Single mutations in a nanobody designed against Brevundimonas chorismate mutase

The target is chorismate mutase from Brevundimonas: MEMERALLRSRIDVIDERIIWLLAARQRLTDAMAAFKTADAVRDDQRIAAVLSHMRSQADVLGLCPEAVERIWGLLMEVSAGRQERRLQAGGG

The starting nanobody, numbered sequentially along its chain, is: EVQLVESGGGLVQAGESLRLSCAASGSLSFILLMGWYRQPPGKQREGVAAIGLLGRLTYAESVKGRFAISKANAKNTVYLQMNSLRPEDTAVYYCKVRDGSKGYWGQGTQVTVSS

This is the structural model for those sequences.
């Protein structure tokens, strides 16, 4: 019982490590997208709404909490937007 | 449900200032953005200024240095200070709140800048 619990925790740790690597990979791509970003806040908001709606739908299909997934992607996109803004500003210095 | 009440629009001369405000009320759960959009005569609605979840400020290039967005968290109110107004700033200004995948709009307030 205690060994089985420890094995399950170890398997979860492996998955968490993979998730961190995927987040790093995602960040590299969203950083690269900064060169193509426009200043049109209307276009960005429409894309944000579409991504969140899609992620909620995927959460439902996969048996995840749609509200939780929505908050995770909301935070990820806000972090990415901030990094992109800083890269655009720092491109000159 | 979120309700947005805008105020502060009007008729002004070029070079003058206006301050718009928008009070948000109702069931707010996860606000990603509070901000301002505008629709000039005969044109599509365009983004003006926004405050993101982590406090990041965003401005349209045409208003940078002239407009300033701020909010009063205790009042759930967002403001747009519009300085050095130009005739091309003439538009209906809309408050917007994004609460997760749901977007809410105010009814709009007219800003008219005469030369």
């Amino acid at each position: 019982m205690e060994m089985e619990r420890a094995l399950l925790r170890s398997r979860i740790d492996v998955i968490d490590e993979r998730i961190i690597w995927l987040l790093a990979a995602r960040q590299r791509l969203t950083d690269a997208m900064a060169a193509f970003k426009t200043a049109d806040a209307v276009r960005d908001d429409q894309r944000i709404a579409a991504v969140l709606s899609h992620m909620r739908s995927q959460a439902d299909v996969l048996g995840l909490c749609p509200e939780a997934v929505e908050r995770i992607w909301g935070l990820l996109m806000e972090v990415s937007a901030g990094r992109q803004e800083r890269r655009l500003q720092a491109g000159g210095g | 449900e979120v309700q947005l009440v805008e105020s502060g629009g009007g008729l002004v001369q070029a070079g003058e200032s206006l301050r718009l405000s928008c009070a948000a009320s109702g069931s707010l759960s996860f606000i990603l953005l509070m901000g301002w959009y505008r629709q000039p005569p005969g044109k599509q609605r365009e983004g003006v200024a926004a405050i993101g979840l982590l406090g990041r400020l965003t401005y349209a290039e045409s208003v940078k240095g002239r407009f300033a967005i701020s909010k009063a968290n205790a009042k759930n109110t967002v403001y747009l200070q519009m300085n050095s107004l130009r005739p091309e700033d003439t538009a209906v200004y809309y408050c917007k709140v994004r609460d997760g995948s749901k977007g809410y709009w105010g009814q709009g307030t007219q800003v008219t800048v005469s030369s």

All structures and binding effects described here are computed, and none has been measured.

The first step is R56S in CDR2, which is predicted to be neutral as far as binding the target goes. Binder Arg56 forms salt bridges with target Glu78 and Glu85 and rests against Ala81. Serine keeps only a hydrogen bond to Glu78. Other contacts rearrange: binder Leu32 and the Leu53 backbone engage Glu78 and binder Leu33 meets target Arg43, while packing on target Val42 and Leu75 is lost. The gains may offset the losses, and the starting design remains the baseline.

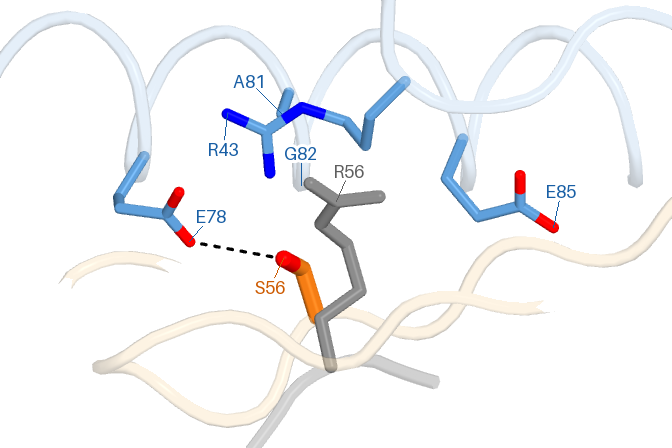
R56S, with the old side chain in gray, the new one in orange, and target residues including Glu78, Ala81 and Glu85 in blue. Here and below, any dashes link polar atoms that lie close in one sampled model; the description keeps to bonds found in a majority of the models.

The next step examines R98Q in CDR3, and the prediction is reduced binding. Binder Arg98 lies against target Asp45 and Ala49 and forms a salt bridge with the aspartate. The glutamine variant has no reliable pose, plausibly because a neutral amide cannot replace that charge pairing.

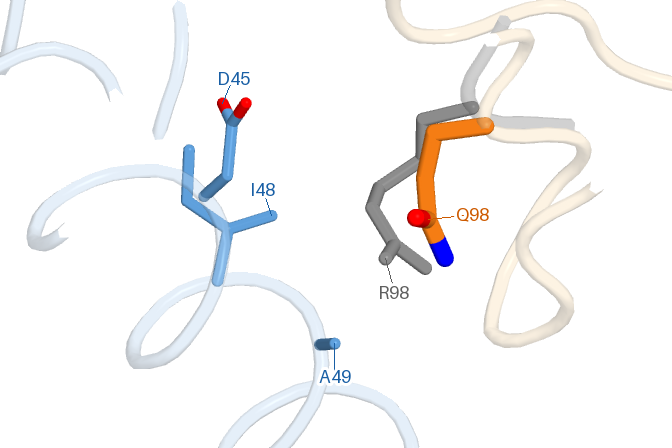
R98Q beside target Asp45, Ile48 and Ala49.

With S101I in CDR3, predicted affinity for the target is maintained. Binder Ser101 touches target Leu52 and hydrogen-bonds to Glu70 through both backbone and side chain. Isoleucine gives up the side-chain bond but also reaches target Ser53 and target Arg56, while binder Arg98 gains contact with target Ile48. The trade appears even, and serine is kept.

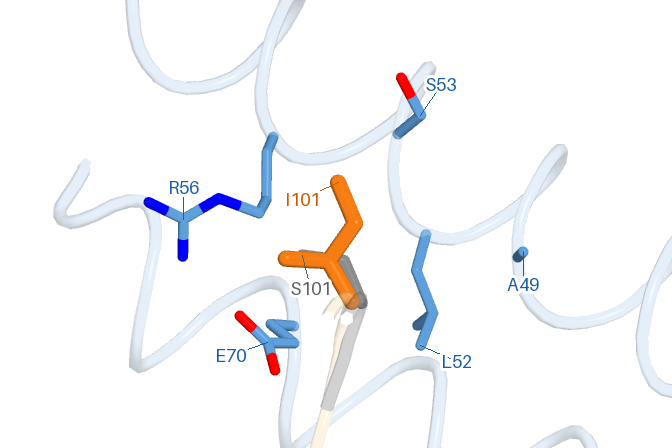
S101I beside target Leu52, Ser53, Arg56 and Glu70.

For target binding, L54I in CDR2 is predicted to be detrimental. Binder Leu54 packs against target Leu75 and Glu78, and the isoleucine variant cannot be placed with confidence. Since the two residues share size and nonpolar character, this site probably depends on side-chain shape.

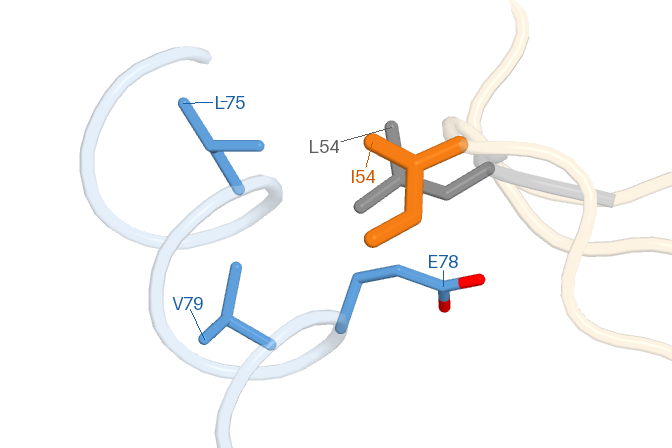
L54I beside target Leu75, Glu78 and Val79.

G100L in CDR3 comes next, and the computed result is weaker binding. Binder Gly100 only grazes target Leu52 and Glu70, and leucine leaves the pose uncertain. There may be little room for a side chain, or the loop may need glycine's backbone freedom.

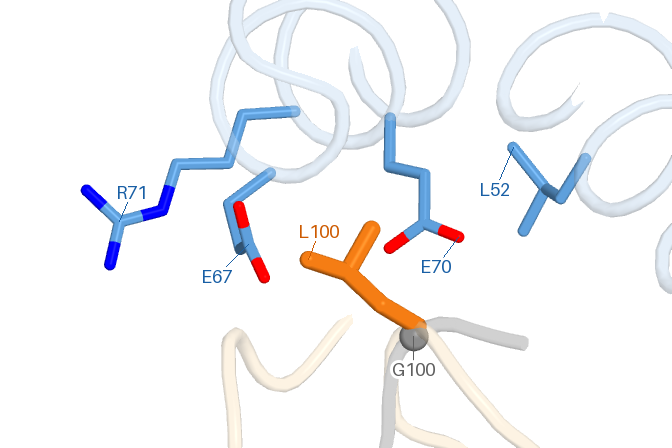
G100L near target Leu52, Glu67, Glu70 and Arg71.

With F30L in CDR1, modelled affinity worsens. Binder Phe30 lies against target Arg71, whereas the leucine variant yields no dependable complex. An aromatic ring offers arginine a flat, electron-rich face, which leucine presumably cannot imitate.

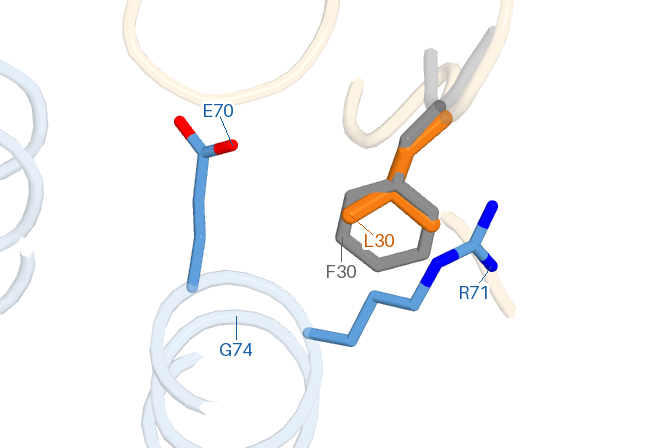
F30L near target Glu70, Arg71 and Gly74.

As far as binding goes, L54D is expected to be detrimental. It replaces the binder leucine that covers target Leu75 and Glu78, and no trustworthy pose results. A short carboxylate is probably a poor partner for both a nonpolar side chain and another acid.

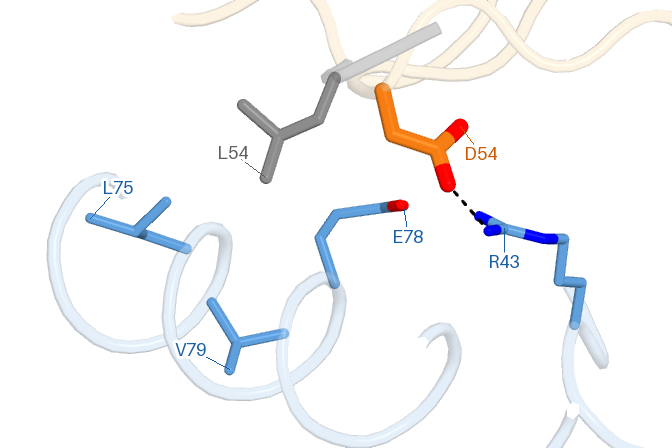
L54D with target Arg43, Leu75, Glu78 and Val79.

The following step, G100S, is predicted to reduce binding. Serine adds only a small polar group where the binder skims target Leu52 and Glu70, yet the pose becomes unreliable. This suggests that leucine's bulk was not the only problem at this position.

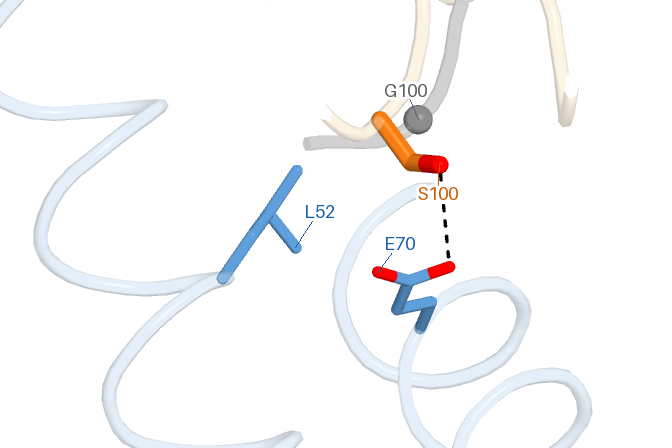
G100S near target Leu52 and Glu70.

With L53V in CDR2, predicted affinity improves. Binder Leu53 contacts target Leu75 and Glu78, while the shorter valine touches only Glu78. Binder Phe30 now reaches Leu75, and binder Ser29 gains a hydrogen bond to target Arg71. The smaller side chain may let CDR1 settle against the helix. This variant becomes the baseline.

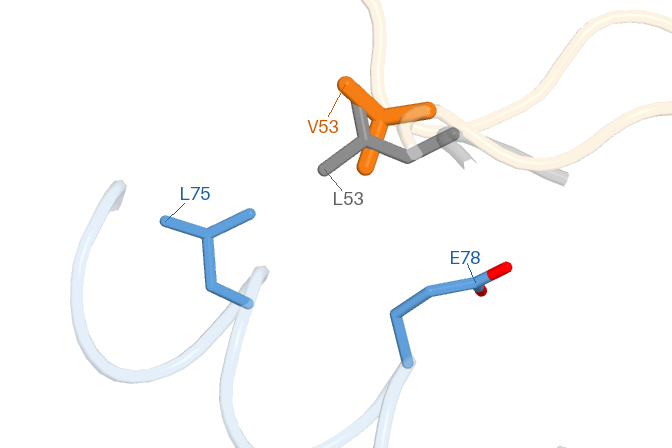
L53V beside target Leu75 and Glu78.

On this baseline, G100I is predicted to be strongly detrimental to binding. Glycine's light contact with target Leu52 and Glu70 gives way to an uncertain pose. Leucine, serine and isoleucine all fare worse than glycine, consistent with a tight space or a backbone shape that disfavors side chains.

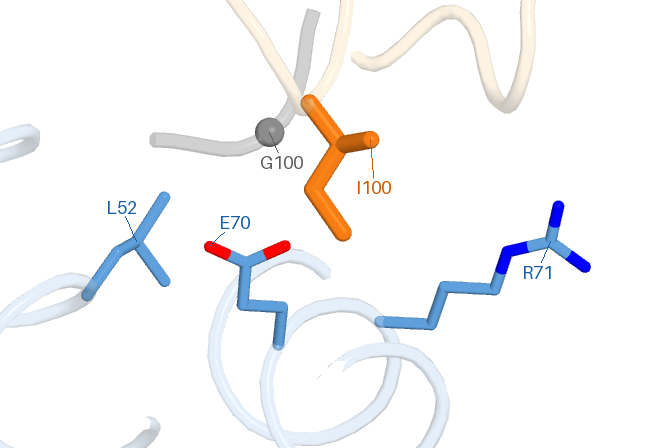
G100I near target Leu52, Glu70 and Arg71.

The next step examines Y59F in CDR2, and the prediction is essentially unchanged binding. Neither ring makes a lasting contact with the target, so the hydroxyl appears to matter little to the interface. The baseline keeps Tyr59.

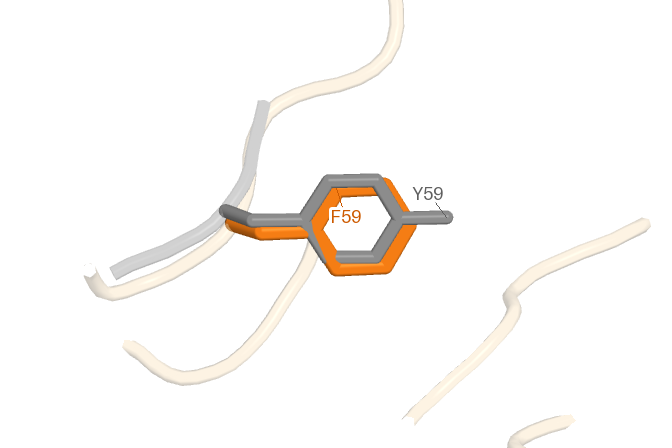
Y59F, with no target residue close enough to be drawn.

With R56G, computed affinity worsens. The binder loses its salt bridges to target Glu78 and Glu85, and glycine only brushes target Arg43. The pose shifts: binder Leu32, Leu33 and Thr58 meet target Glu78, Arg43 and Val42, respectively, while framework Tyr37 loses its hold on target Ala41 and Val42. Unlike serine, glycine has no side chain to bond with Glu78, which may explain the difference, although the two are tested on different baselines.

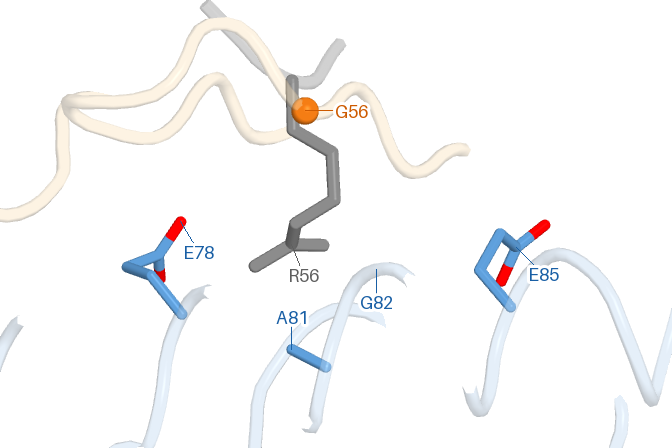
R56G near target Glu78, Ala81, Gly82 and Glu85.

For target binding, R98E is predicted to be highly detrimental. It puts an acid where binder Arg98 pairs with target Asp45 and touches Ala49, and the complex cannot be modelled reliably. Charge repulsion would account for a larger penalty than that of neutral glutamine.

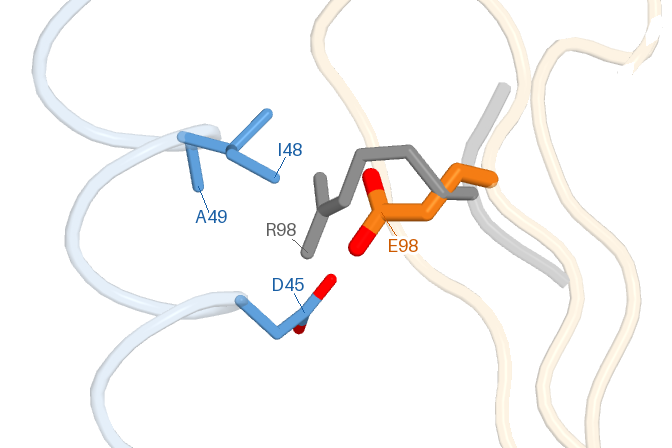
R98E laid onto the baseline's pose, with target Asp45, Ile48 and Ala49.

L54E follows, and the modelled result is much weaker binding. No convincing pose replaces the leucine's packing on target Leu75 and Glu78. Together with aspartate and isoleucine, glutamate suggests that this site needs both nonpolar character and leucine's shape.

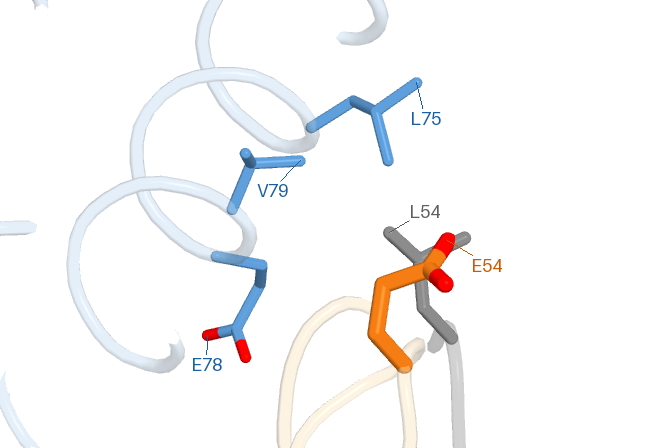
L54E beside target Leu75, Glu78 and Val79.

With R56K, predicted affinity falls sharply. Lysine retains the positive charge facing target Glu78 and Glu85, but the variant has no well-defined pose. Charge alone therefore seems insufficient, and the contacts do not explain why lysine fares so much worse than serine.

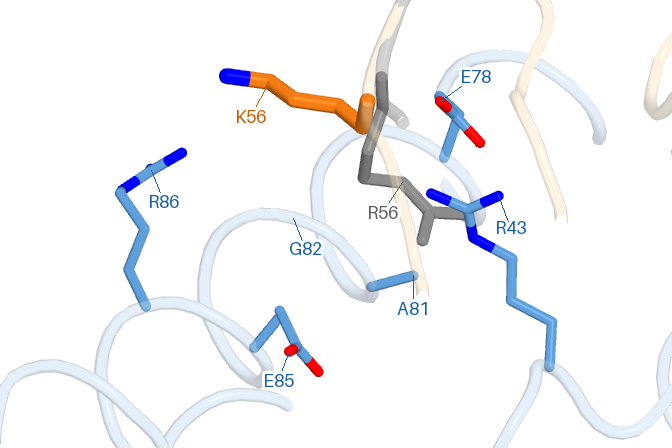
R56K near target Glu78, Ala81, Glu85 and Arg86.

As far as binding the target goes, G52T in CDR2 is predicted to be beneficial. Binder Gly52 scarcely reaches target Glu78, whereas threonine packs against it and forms a hydrogen bond. A small hydroxyl-bearing side chain appears to fill unused space beside the carboxylate. The mutation joins L53V in the baseline.

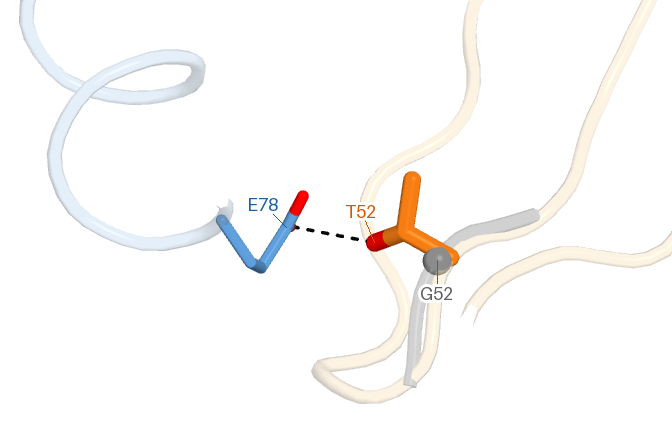
G52T beside target Glu78.

The next step examines L33Y in CDR1, and the prediction is enhanced binding. Binder Leu33 has no persistent target contact in the baseline. Tyrosine lies against target Asp45 and hydrogen-bonds to it, probably thanks to its longer reach and terminal hydroxyl. Binder Arg98 also gains contact with target Ile48, and binder Ser101 with target Ser53. The mutation is retained.

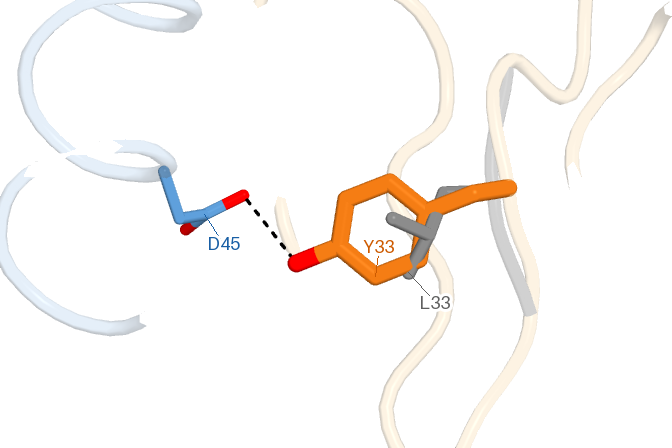
L33Y beside target Asp45.

The best design overall carries L33Y, G52T and L53V. It is predicted to bind far better than the starting nanobody, and its interface is modelled with confidence.

Its sequence is: EVQLVESGGGLVQAGESLRLSCAASGSLSFILYMGWYRQPPGKQREGVAAITVLGRLTYAESVKGRFAISKANAKNTVYLQMNSLRPEDTAVYYCKVRDGSKGYWGQGTQVTVSS

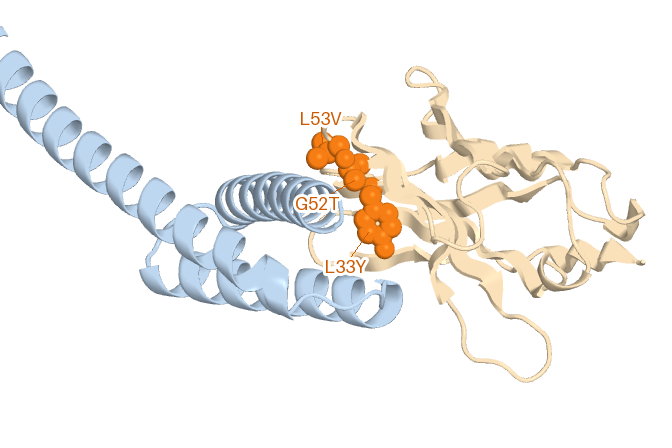
The whole final complex, with the target in pale blue, the binder in pale orange and the side chains changed by L33Y, G52T and L53V as orange spheres.

The predictions favor a binder that meets this target's acidic residues with hydrogen-bond donors and suitable positive side chains. Around target Asp45, these are binder Lys96, Arg98 and Tyr33. Around target Glu78 and Glu85, they are binder Thr52 and Arg56, although serine is tolerated at position 56 in the starting design. Binder Ser101 bonds to target Glu70, and isoleucine does about as well there, apparently through extra packing.

For packing, the predictions favor aromatic Phe30 on the binder against target Arg71 and Leu75, a compact valine at position 53, and leucine at position 54 over target Leu75 and Glu78. Binder Ser29, Leu32 and Tyr37 add contacts with target Arg71, Gly74 and the Ala41–Val42 pair, respectively, but like Lys96 they are not tested by mutation. The changes to avoid in the binder, according to the predictions, are acids or isoleucine at position 54, loss or reversal of charge at 98, glycine or lysine at 56, leucine at 30, and replacement of Gly100.